Loops pose an awkward chemical problem for a binder. Their exposed backbone groups and charged side chains are well served by water, so a protein that covers them must replace those hydrogen bonds while fitting against whatever nonpolar surface lies between. The site considered here, on a glutaredoxin-like protein from malvids, consists mostly of loops, and the binder is a helical miniprotein of 87 residues. None of these binders has been made or assayed, and both their structures and their effects on binding are predictions.

The target sequence is: MAAAITANWAFVAARRGRRQWGTIPLSCSSGPNTRKLVLYSKPGCCLCDGLKEKLQAAFSLSGPDSLNHVTLQVRDITTNPEWEMAYQYEIPVLAKENADGKEEILPRLSPRLSVEIIHKKILAAFS

The starting binder, which serves as the initial working design, is: SSLSKEDREKADKIFDEILELAKKGSEEAQKQHKAKAMELDKIMGGSEALIELLNEIIHFMADGDKEKYPEERREFKKRFEKILDAQ

Structure prediction before any mutation:
């Protein structure tokens, strides 16, 4: 029963391997892309934990302004010397991944902001 | 454990400069914060408490209520002095 569902998903996943980027014909020139929001953080960072909680809450909001087209990736800067060198004095740092795969650093968001304000600013960043 | 009097005075001056940048909040002030934070951290030996405080200050620069700057400055300075005294 669970294996049958997994196998059905694996069939879709096999096509996913060939659809890494723009492989589905109907979206080859336009159409919505899943966008990536990156959070640079580290273990023990209270500001990072606070912002992460607010982001998770913002991503849970449903309705016409939902963030269902955006995925959140959390990165631990202690696992990569380049990230630590770049960000250690300013975490949490938010970035978005552009269509060309390059990252754009977003304006800083305070973890003290309300979930509503954070949601609004994330929507704006991907508009 | 043994921060010299000269290093304590230098650290205090750099931190006051960081607090002055916090008034501005501009993109240029945020860039200057990063350089001063690195310099301060080198003097004080990489305390986790210091790094967290520096992160809070740059987030106040970006998104903090500037009408509350006098109170926030005093609170930041008090925290810094505790960290400095623990050295």
């Amino acid at each position: 029963m669970a294996a049958a569902i997994t196998a059905n998903w694996a069939f879709v996943a096999a096509r996913r391997g060939r659809r890494q980027w723009g492989t589905i014909p109907l979206s080859c020139s336009s159409g919505p892309n899943t966008r990536k929001l990156v959070l640079y953080s580290k273990p023990g960072c209270c500001l990072c934990d606070g912002l992460k909680e607010k982001l998770q809450a913002a991503f849970s909001l449903s309705g016409p302004d939902s963030l269902n087209h955006v995925t959140l990736q959390v990165r631990d800067i202690t696992t990569n010397p380049e990230w630590e060198m770049a960000y250690q004095y300013e975490i949490p740092v938010l970035a978005k991944e552009n269509a060309d795969g390059k990252e754009e650093i977003l304006p800083r968001l305070s973890p003290r902001l309300s979930v509503e304000i954070i949601h609004k600013k994330i929507l704006a960043a991907f508009s | 454990s043994s921060l010299s009097k000269e290093d304590r005075e230098k650290a205090d001056k750099i931190f006051d400069e960081i607090l002055e940048l916090a008034k501005k909040g501009s993109e240029e002030a945020q860039k200057q914060h990063k350089a001063k934070a690195m310099e301060l951290d080198k003097i004080m030996g990489g305390s986790e408490a210091l790094i967290e405080l520096l992160n809070e200050i740059i987030h106040f620069m970006a998104d903090g209520d500037k009408e509350k700057y006098p109170e926030e400055r005093r609170e930041f300075k008090k925290r810094f002095e505790k960290i400095l005294d623990a050295q």

The first round changes binder Glu56 to Lys and Ala62 to His, a pair predicted to impair binding. Glu56 lies against target Leu47 and forms a salt bridge with target Arg112, whereas the lysine finds no lasting partner. His62 keeps the alanine's contact with target Arg108 and adds a hydrogen bond to its backbone. Replacing an acid with a base beside an arginine may outweigh that gain, although the two effects cannot be separated.

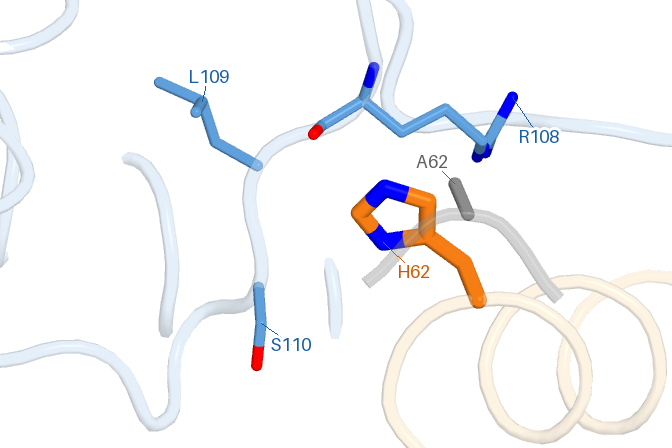
Binder Ala62 to His, with the old side chain in gray, the new one in orange, and target Arg108, Leu109 and Ser110 in blue. Each close-up shows one of several predicted models, with close polar atoms joined by dashes; the discussion ignores those that don't recur across predictions.

Mutating Lys34 to Glu and Glu72 to Asn in the starting binder is expected to reduce affinity. Lys34, on helix 2, bonds to the backbone of target Ala86 and pairs with target Glu90; a glutamate loses both interactions and sets one negative charge beside another. On helix 4, Asn72 gives up a salt bridge to target Arg112. Either loss of charge complementarity could contribute.

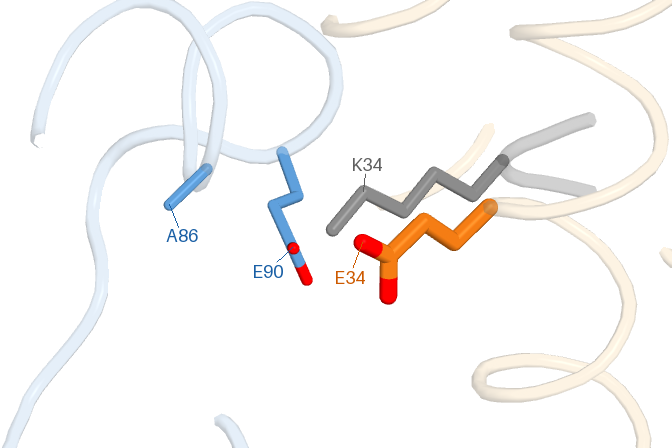
Binder Lys34 to Glu, beside target Ala86 and Glu90.

In the third round, Gln30 to Trp and Met38 to Gln, both on helix 2, are together predicted to diminish binding. Gln30 hydrogen-bonds to target Arg108, which the tryptophan only grazes. Gln38 still rests against target Tyr89, but its polar amide is probably a poorer neighbor for the ring than methionine.

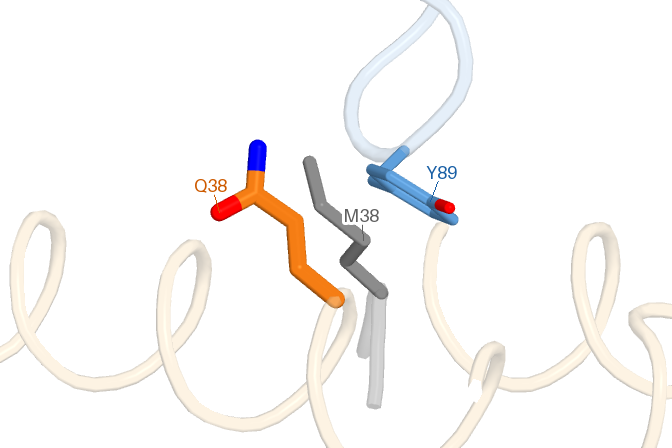
Binder Met38 to Gln, next to target Tyr89.

Ala37 to Trp, combined with Asp63 to Gln, is expected to hurt severely. In the working design, Ala37 on helix 2 touches target Tyr89, while Asp63 on helix 3 contacts target Ser110 and Leu113 and bonds to the serine's backbone. The variant cannot be placed reliably on the target, so its contacts are unknown. Crowding by an indole in place of a methyl group is one plausible cause.

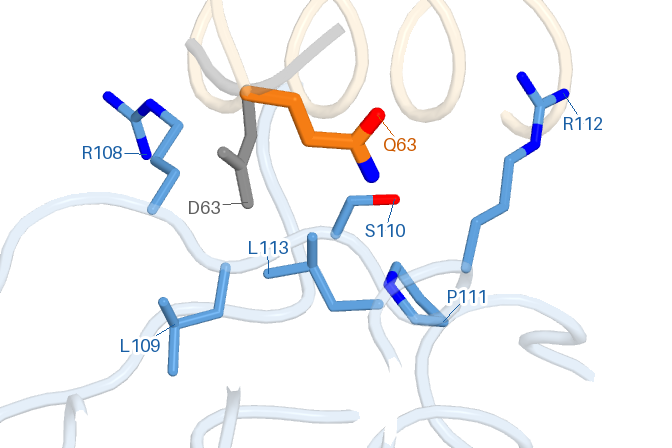
Binder Asp63 to Gln, with the variant superimposed on the earlier design's pose, near target Arg108 through Leu113.

The fifth round takes Ile51 to Tyr and Asn55 to Met on helix 3, and is predicted to impair binding greatly. Ile51 only brushes the target, but Asn55 nestles against target Tyr89, Glu90 and Ile91 and hydrogen-bonds to the backbone of the latter two. No dependable binding geometry emerges for the variant. A methionine side chain cannot replace those bonds, though the bulk of Tyr51 may also matter.

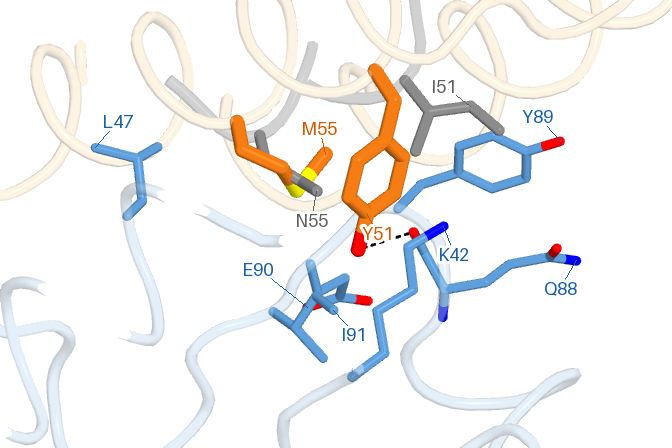
Binder Asn55 to Met and Ile51 to Tyr, with target Lys42, Leu47 and Gln88 through Ile91.

On its own, Asp63 to Glu is predicted to improve binding. The aspartate bonds to the backbone of target Ser110, whereas the glutamate bonds to the serine's side chain and forms a salt bridge with target Arg112. Binder His59 also gains contacts with target Leu47 and Ile91, including a bond to the Ile91 backbone. The extra methylene appears to extend the acid's reach and let helix 3 settle more favorably. Glu63 enters the working design.

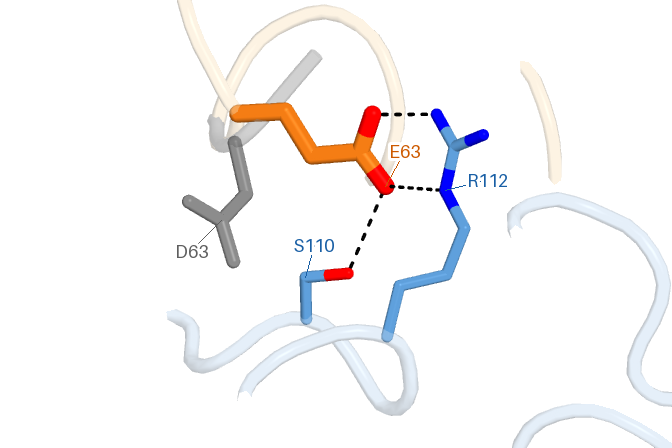
Binder Asp63 to Glu, with the old binder superimposed on the new pose, beside target Ser110 and Arg112.

Changing Ile58 to Gln is expected to reduce affinity sharply. The isoleucine, on helix 3, lies against target Glu90 and Arg108, and without it no trustworthy arrangement of the complex is found. Both target residues carry their charges on hydrocarbon stalks, which may explain why a branched nonpolar side chain suits this seemingly polar spot.

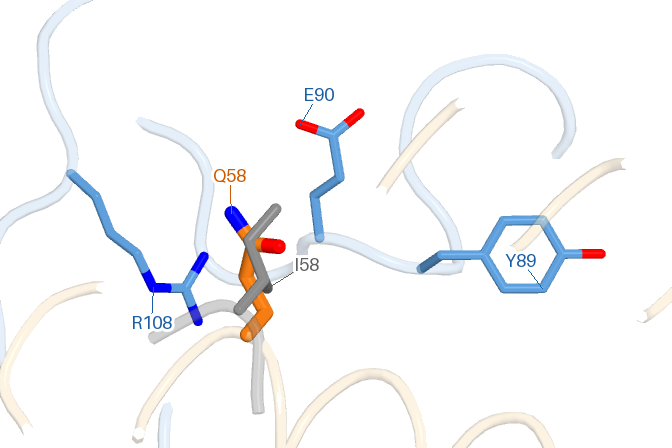
Binder Ile58 to Gln, among target Tyr89, Glu90 and Arg108.

The eighth round pairs Leu54 to Tyr with Glu63 to Asp and is expected to hurt. Position 54, on helix 3, contacts target Tyr89 with either side chain, and here the aspartate retains the bonds to target Ser110 and Arg112. The losses lie elsewhere: binder Asn55 and His59 drop their bonds to the backbone of target Gln88 and Ile91, respectively, and Asn55 leaves target Tyr89. A shorter acid may reach its partners only at the expense of neighboring contacts, or the larger Tyr54 may displace the helix.

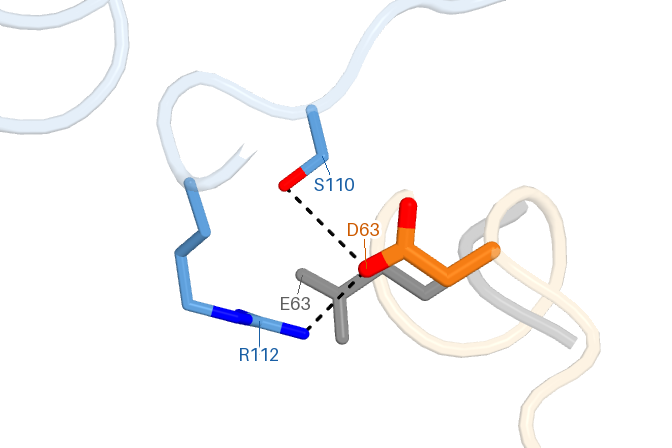
Binder Glu63 to Asp, facing target Ser110 and Arg112.

Asp41 to His, made with Glu72 to Asp, is predicted to diminish binding substantially. Like the aspartate it replaces on helix 2, His41 touches and hydrogen-bonds to target Tyr89. Position 72 has no stable target partner in either the working design or the variant. The contacts do not explain so large an effect.

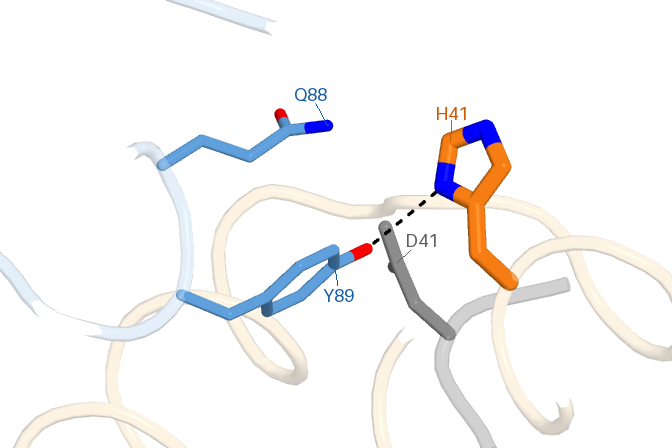
Binder Asp41 to His, near target Gln88 and Tyr89.

The tenth round changes only Asp41 to Arg, which is predicted to impair binding severely. The arginine preserves both the contact and the hydrogen bond with target Tyr89, while binder Asn55 loses its bond to the backbone of target Ile91. Together with the preceding round, this suggests that the small size or negative charge of aspartate matters beyond its ability to bond to the tyrosine.

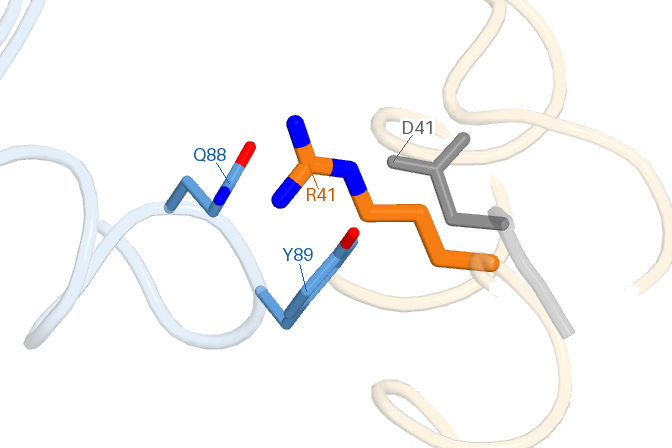
Binder Asp41 to Arg, alongside target Gln88 and Tyr89.

Mutating Ala37 to Pro is expected to reduce affinity. The proline still meets target Tyr89, but binder His59 loses its contact and backbone bond with target Ile91. Proline lacks the amide hydrogen that a regular helix requires, so a distortion of helix 2 may be passed across the interface.

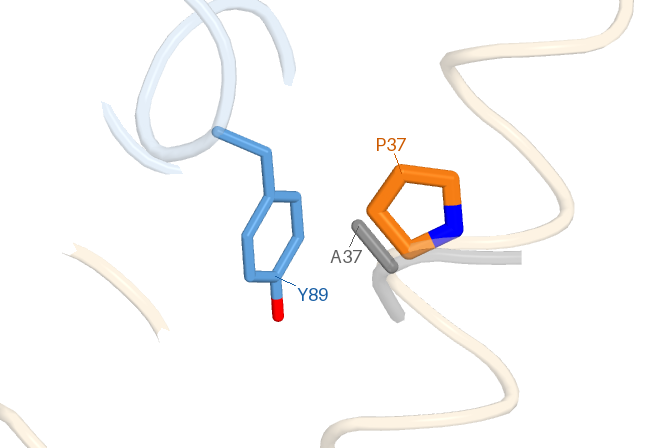
Binder Ala37 to Pro, next to target Tyr89.

In the twelfth round, Ala37 to Ser and Glu63 to Asn are together expected to hurt. Ser37 maintains the contact with target Tyr89. Asn63 still touches target Ser110, but forms neither the hydrogen bond to it nor the salt bridge to target Arg112. The missing carboxylate is the more visible explanation, although a cost from the serine's hydroxyl cannot be excluded.

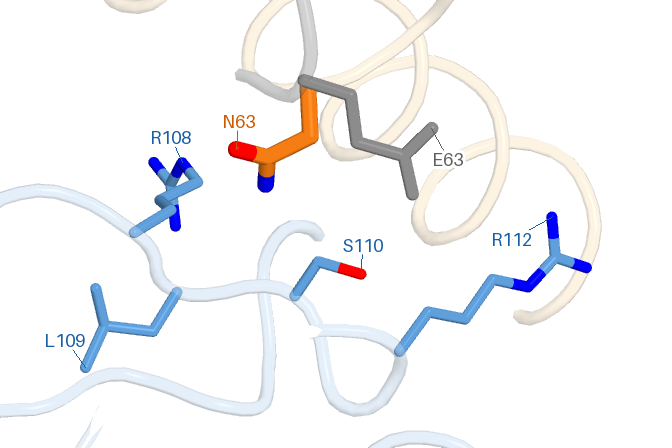
Binder Glu63 to Asn, with target Arg108, Leu109, Ser110 and Arg112.

The single mutation Asn55 to Ser is predicted to diminish binding. Serine keeps the hydrogen bonds to the backbone of target Gln88, Glu90 and Ile91 and even adds bonding to that of target Tyr89. It no longer fits closely against Tyr89 or Ile91, however. Asparagine seems to fill space as well as satisfy the loop's backbone, and extra hydrogen bonds apparently do not compensate for the lost volume.

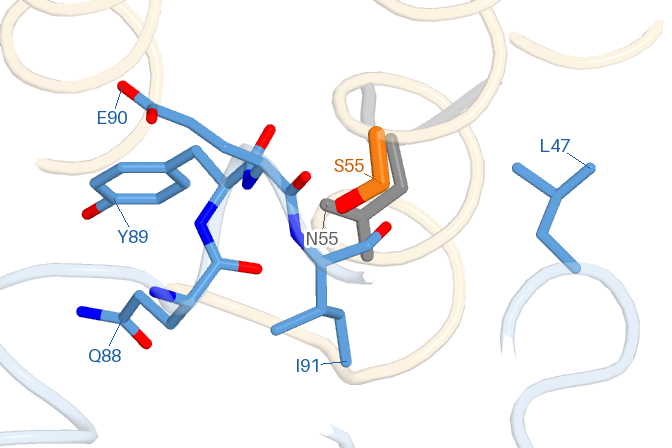
Binder Asn55 to Ser, beside target Leu47 and Gln88 through Ile91.

The fourteenth round introduces Ile58 to Tyr and His59 to Trp on helix 3, and is expected to reduce affinity. Tyr58 keeps the isoleucine's neighbors and adds a hydrogen bond to target Arg108. Trp59 extends the histidine's contacts to target Leu109 but loses the bond to the backbone of target Pro92. Meanwhile, binder Asn55 exchanges its backbone bonds with target Gln88 and Glu90 for one with target Tyr89, suggesting that the larger rings disturb its seating.

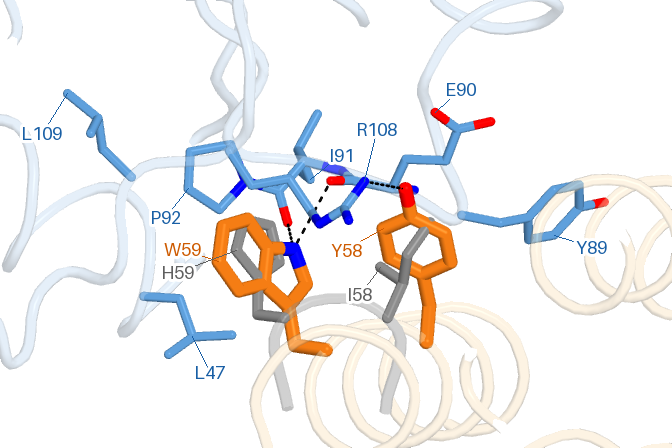
Binder His59 to Trp and Ile58 to Tyr, amid target Leu47, Tyr89 through Pro92, Arg108 and Leu109.

Made alone, Ile58 to Tyr is predicted to impair binding. The tyrosine again lies against target Glu90 and Arg108 and bonds to the arginine, but binder Gln30 loses its own bond to that residue, and binder Glu63 loses its bond to target Ser110. The new interaction seems to come at the price of existing ones. Because Tyr58 is unfavorable by itself, the preceding round says little about Trp59.

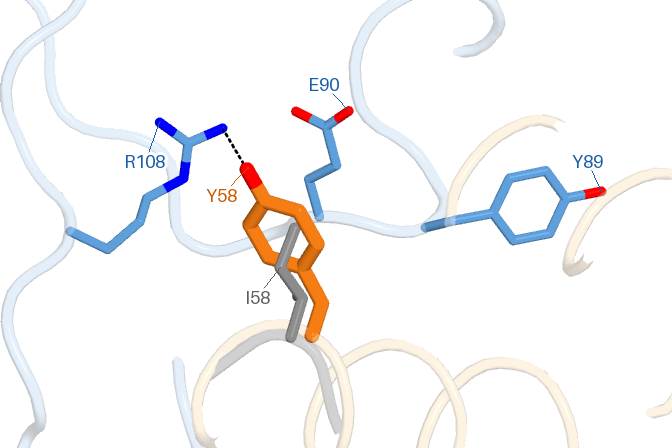
Binder Ile58 to Tyr, with target Tyr89, Glu90 and Arg108.

Ala37 to Leu is expected to hurt considerably. Leucine still touches target Tyr89, but the binder shifts on the target. Binder Met38 parts from that tyrosine, binder Gln30 loses its bond to target Arg108, and binder His59 no longer rests against target Ile91. There appears to be room for little more than a methyl group here, consistent with the earlier variant containing Trp37.

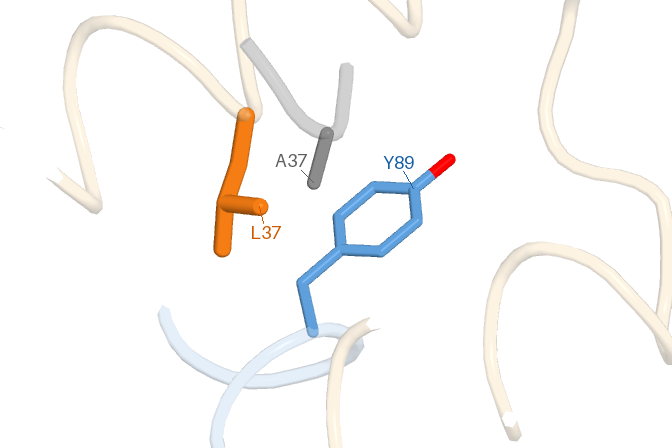
Binder Ala37 to Leu, against target Tyr89.

The next round combines Ser26 to Thr with His59 to Tyr and is predicted to boost binding. Position 26 lies in a binder loop and makes no persistent target contact with either side chain. Tyr59 retains the histidine's contacts with target Leu47, Pro92 and Arg108 and its bond to the Pro92 backbone. It gives up target Ile91 and the bond to the backbone of target Glu90, and reaches target Ser110 and Pro111 instead. The longer aromatic side chain plausibly spans the two proline-bearing loops better, although a contribution from Thr26 remains possible. Both mutations join the working design.

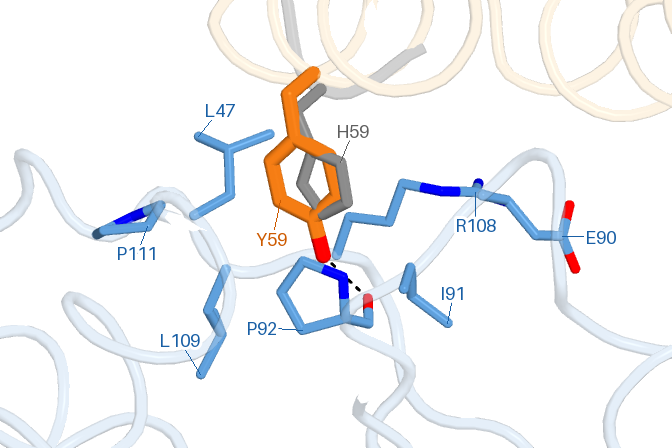
Binder His59 to Tyr, surrounded by target Leu47, Glu90, Ile91, Pro92, Arg108, Leu109 and Pro111.

Changing Ile58 to Ser is expected to reduce affinity greatly. Serine hydrogen-bonds to target Arg108 but loses the isoleucine's snug fit against both that residue and target Glu90. The bond from binder Gln30 to target Arg108 and the salt bridge from binder Glu63 to target Arg112 also disappear. As with glutamine and tyrosine, a polar group seems a poor substitute for a well-fitted aliphatic surface.

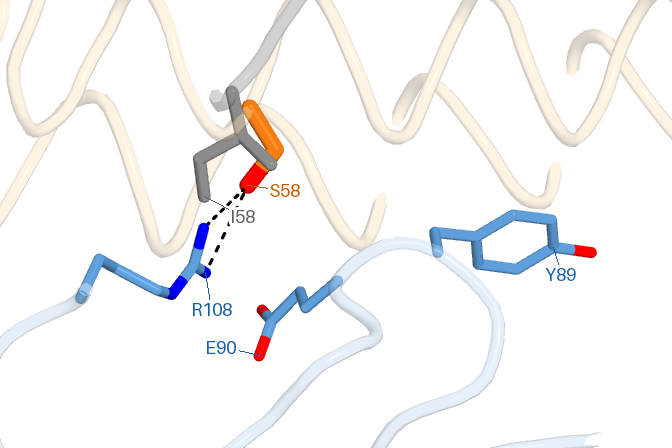
Binder Ile58 to Ser, near target Tyr89, Glu90 and Arg108.

The best design overall carries Ser26 to Thr, His59 to Tyr and Asp63 to Glu. Together these mutations are expected to enhance affinity greatly over the starting binder, and the interface is modelled with confidence.

Its sequence is: SSLSKEDREKADKIFDEILELAKKGTEEAQKQHKAKAMELDKIMGGSEALIELLNEIIYFMAEGDKEKYPEERREFKKRFEKILDAQ

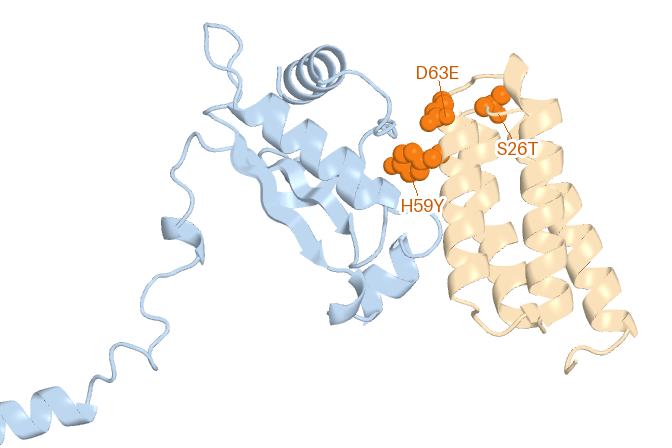
The whole final complex, with the target in pale blue, the binder in pale orange, and the side chains that differ from the start as orange spheres.

The predictions favor a binder whose helix 3 satisfies the target's loop backbone while covering the nonpolar surface around it. This calls for asparagine at position 55, bonding to the backbone of target Gln88, Glu90 and Ile91, and a branched hydrophobic residue, isoleucine, at 58, against target Glu90 and Arg108. Tyrosine at 59, assessed only alongside Thr26, spans target Pro92 and Pro111, and glutamate at 63 supplies the length and charge to engage target Ser110 and Arg112. On helix 2, the favored arrangement surrounds target Tyr89 with a small Ala37, a nonpolar Met38 and a short, acidic Asp41, supported by Ile51 and Leu54 from helix 3. Binder Gln30 and Lys34 add hydrogen bonds to target Arg108 and the backbone of target Ala86, though the evidence for them, as for Met38, comes from paired mutations.

The predictions disfavor bulk or proline at binder position 37, a large basic residue at 41, a smaller side chain at 55, and a polar residue or tyrosine at 58. Less directly, they argue against neutralizing position 63 or reversing charges that complement the target. On this surface, an added hydrogen bond is not expected to help when it costs close packing or displaces the bonds of neighboring residues.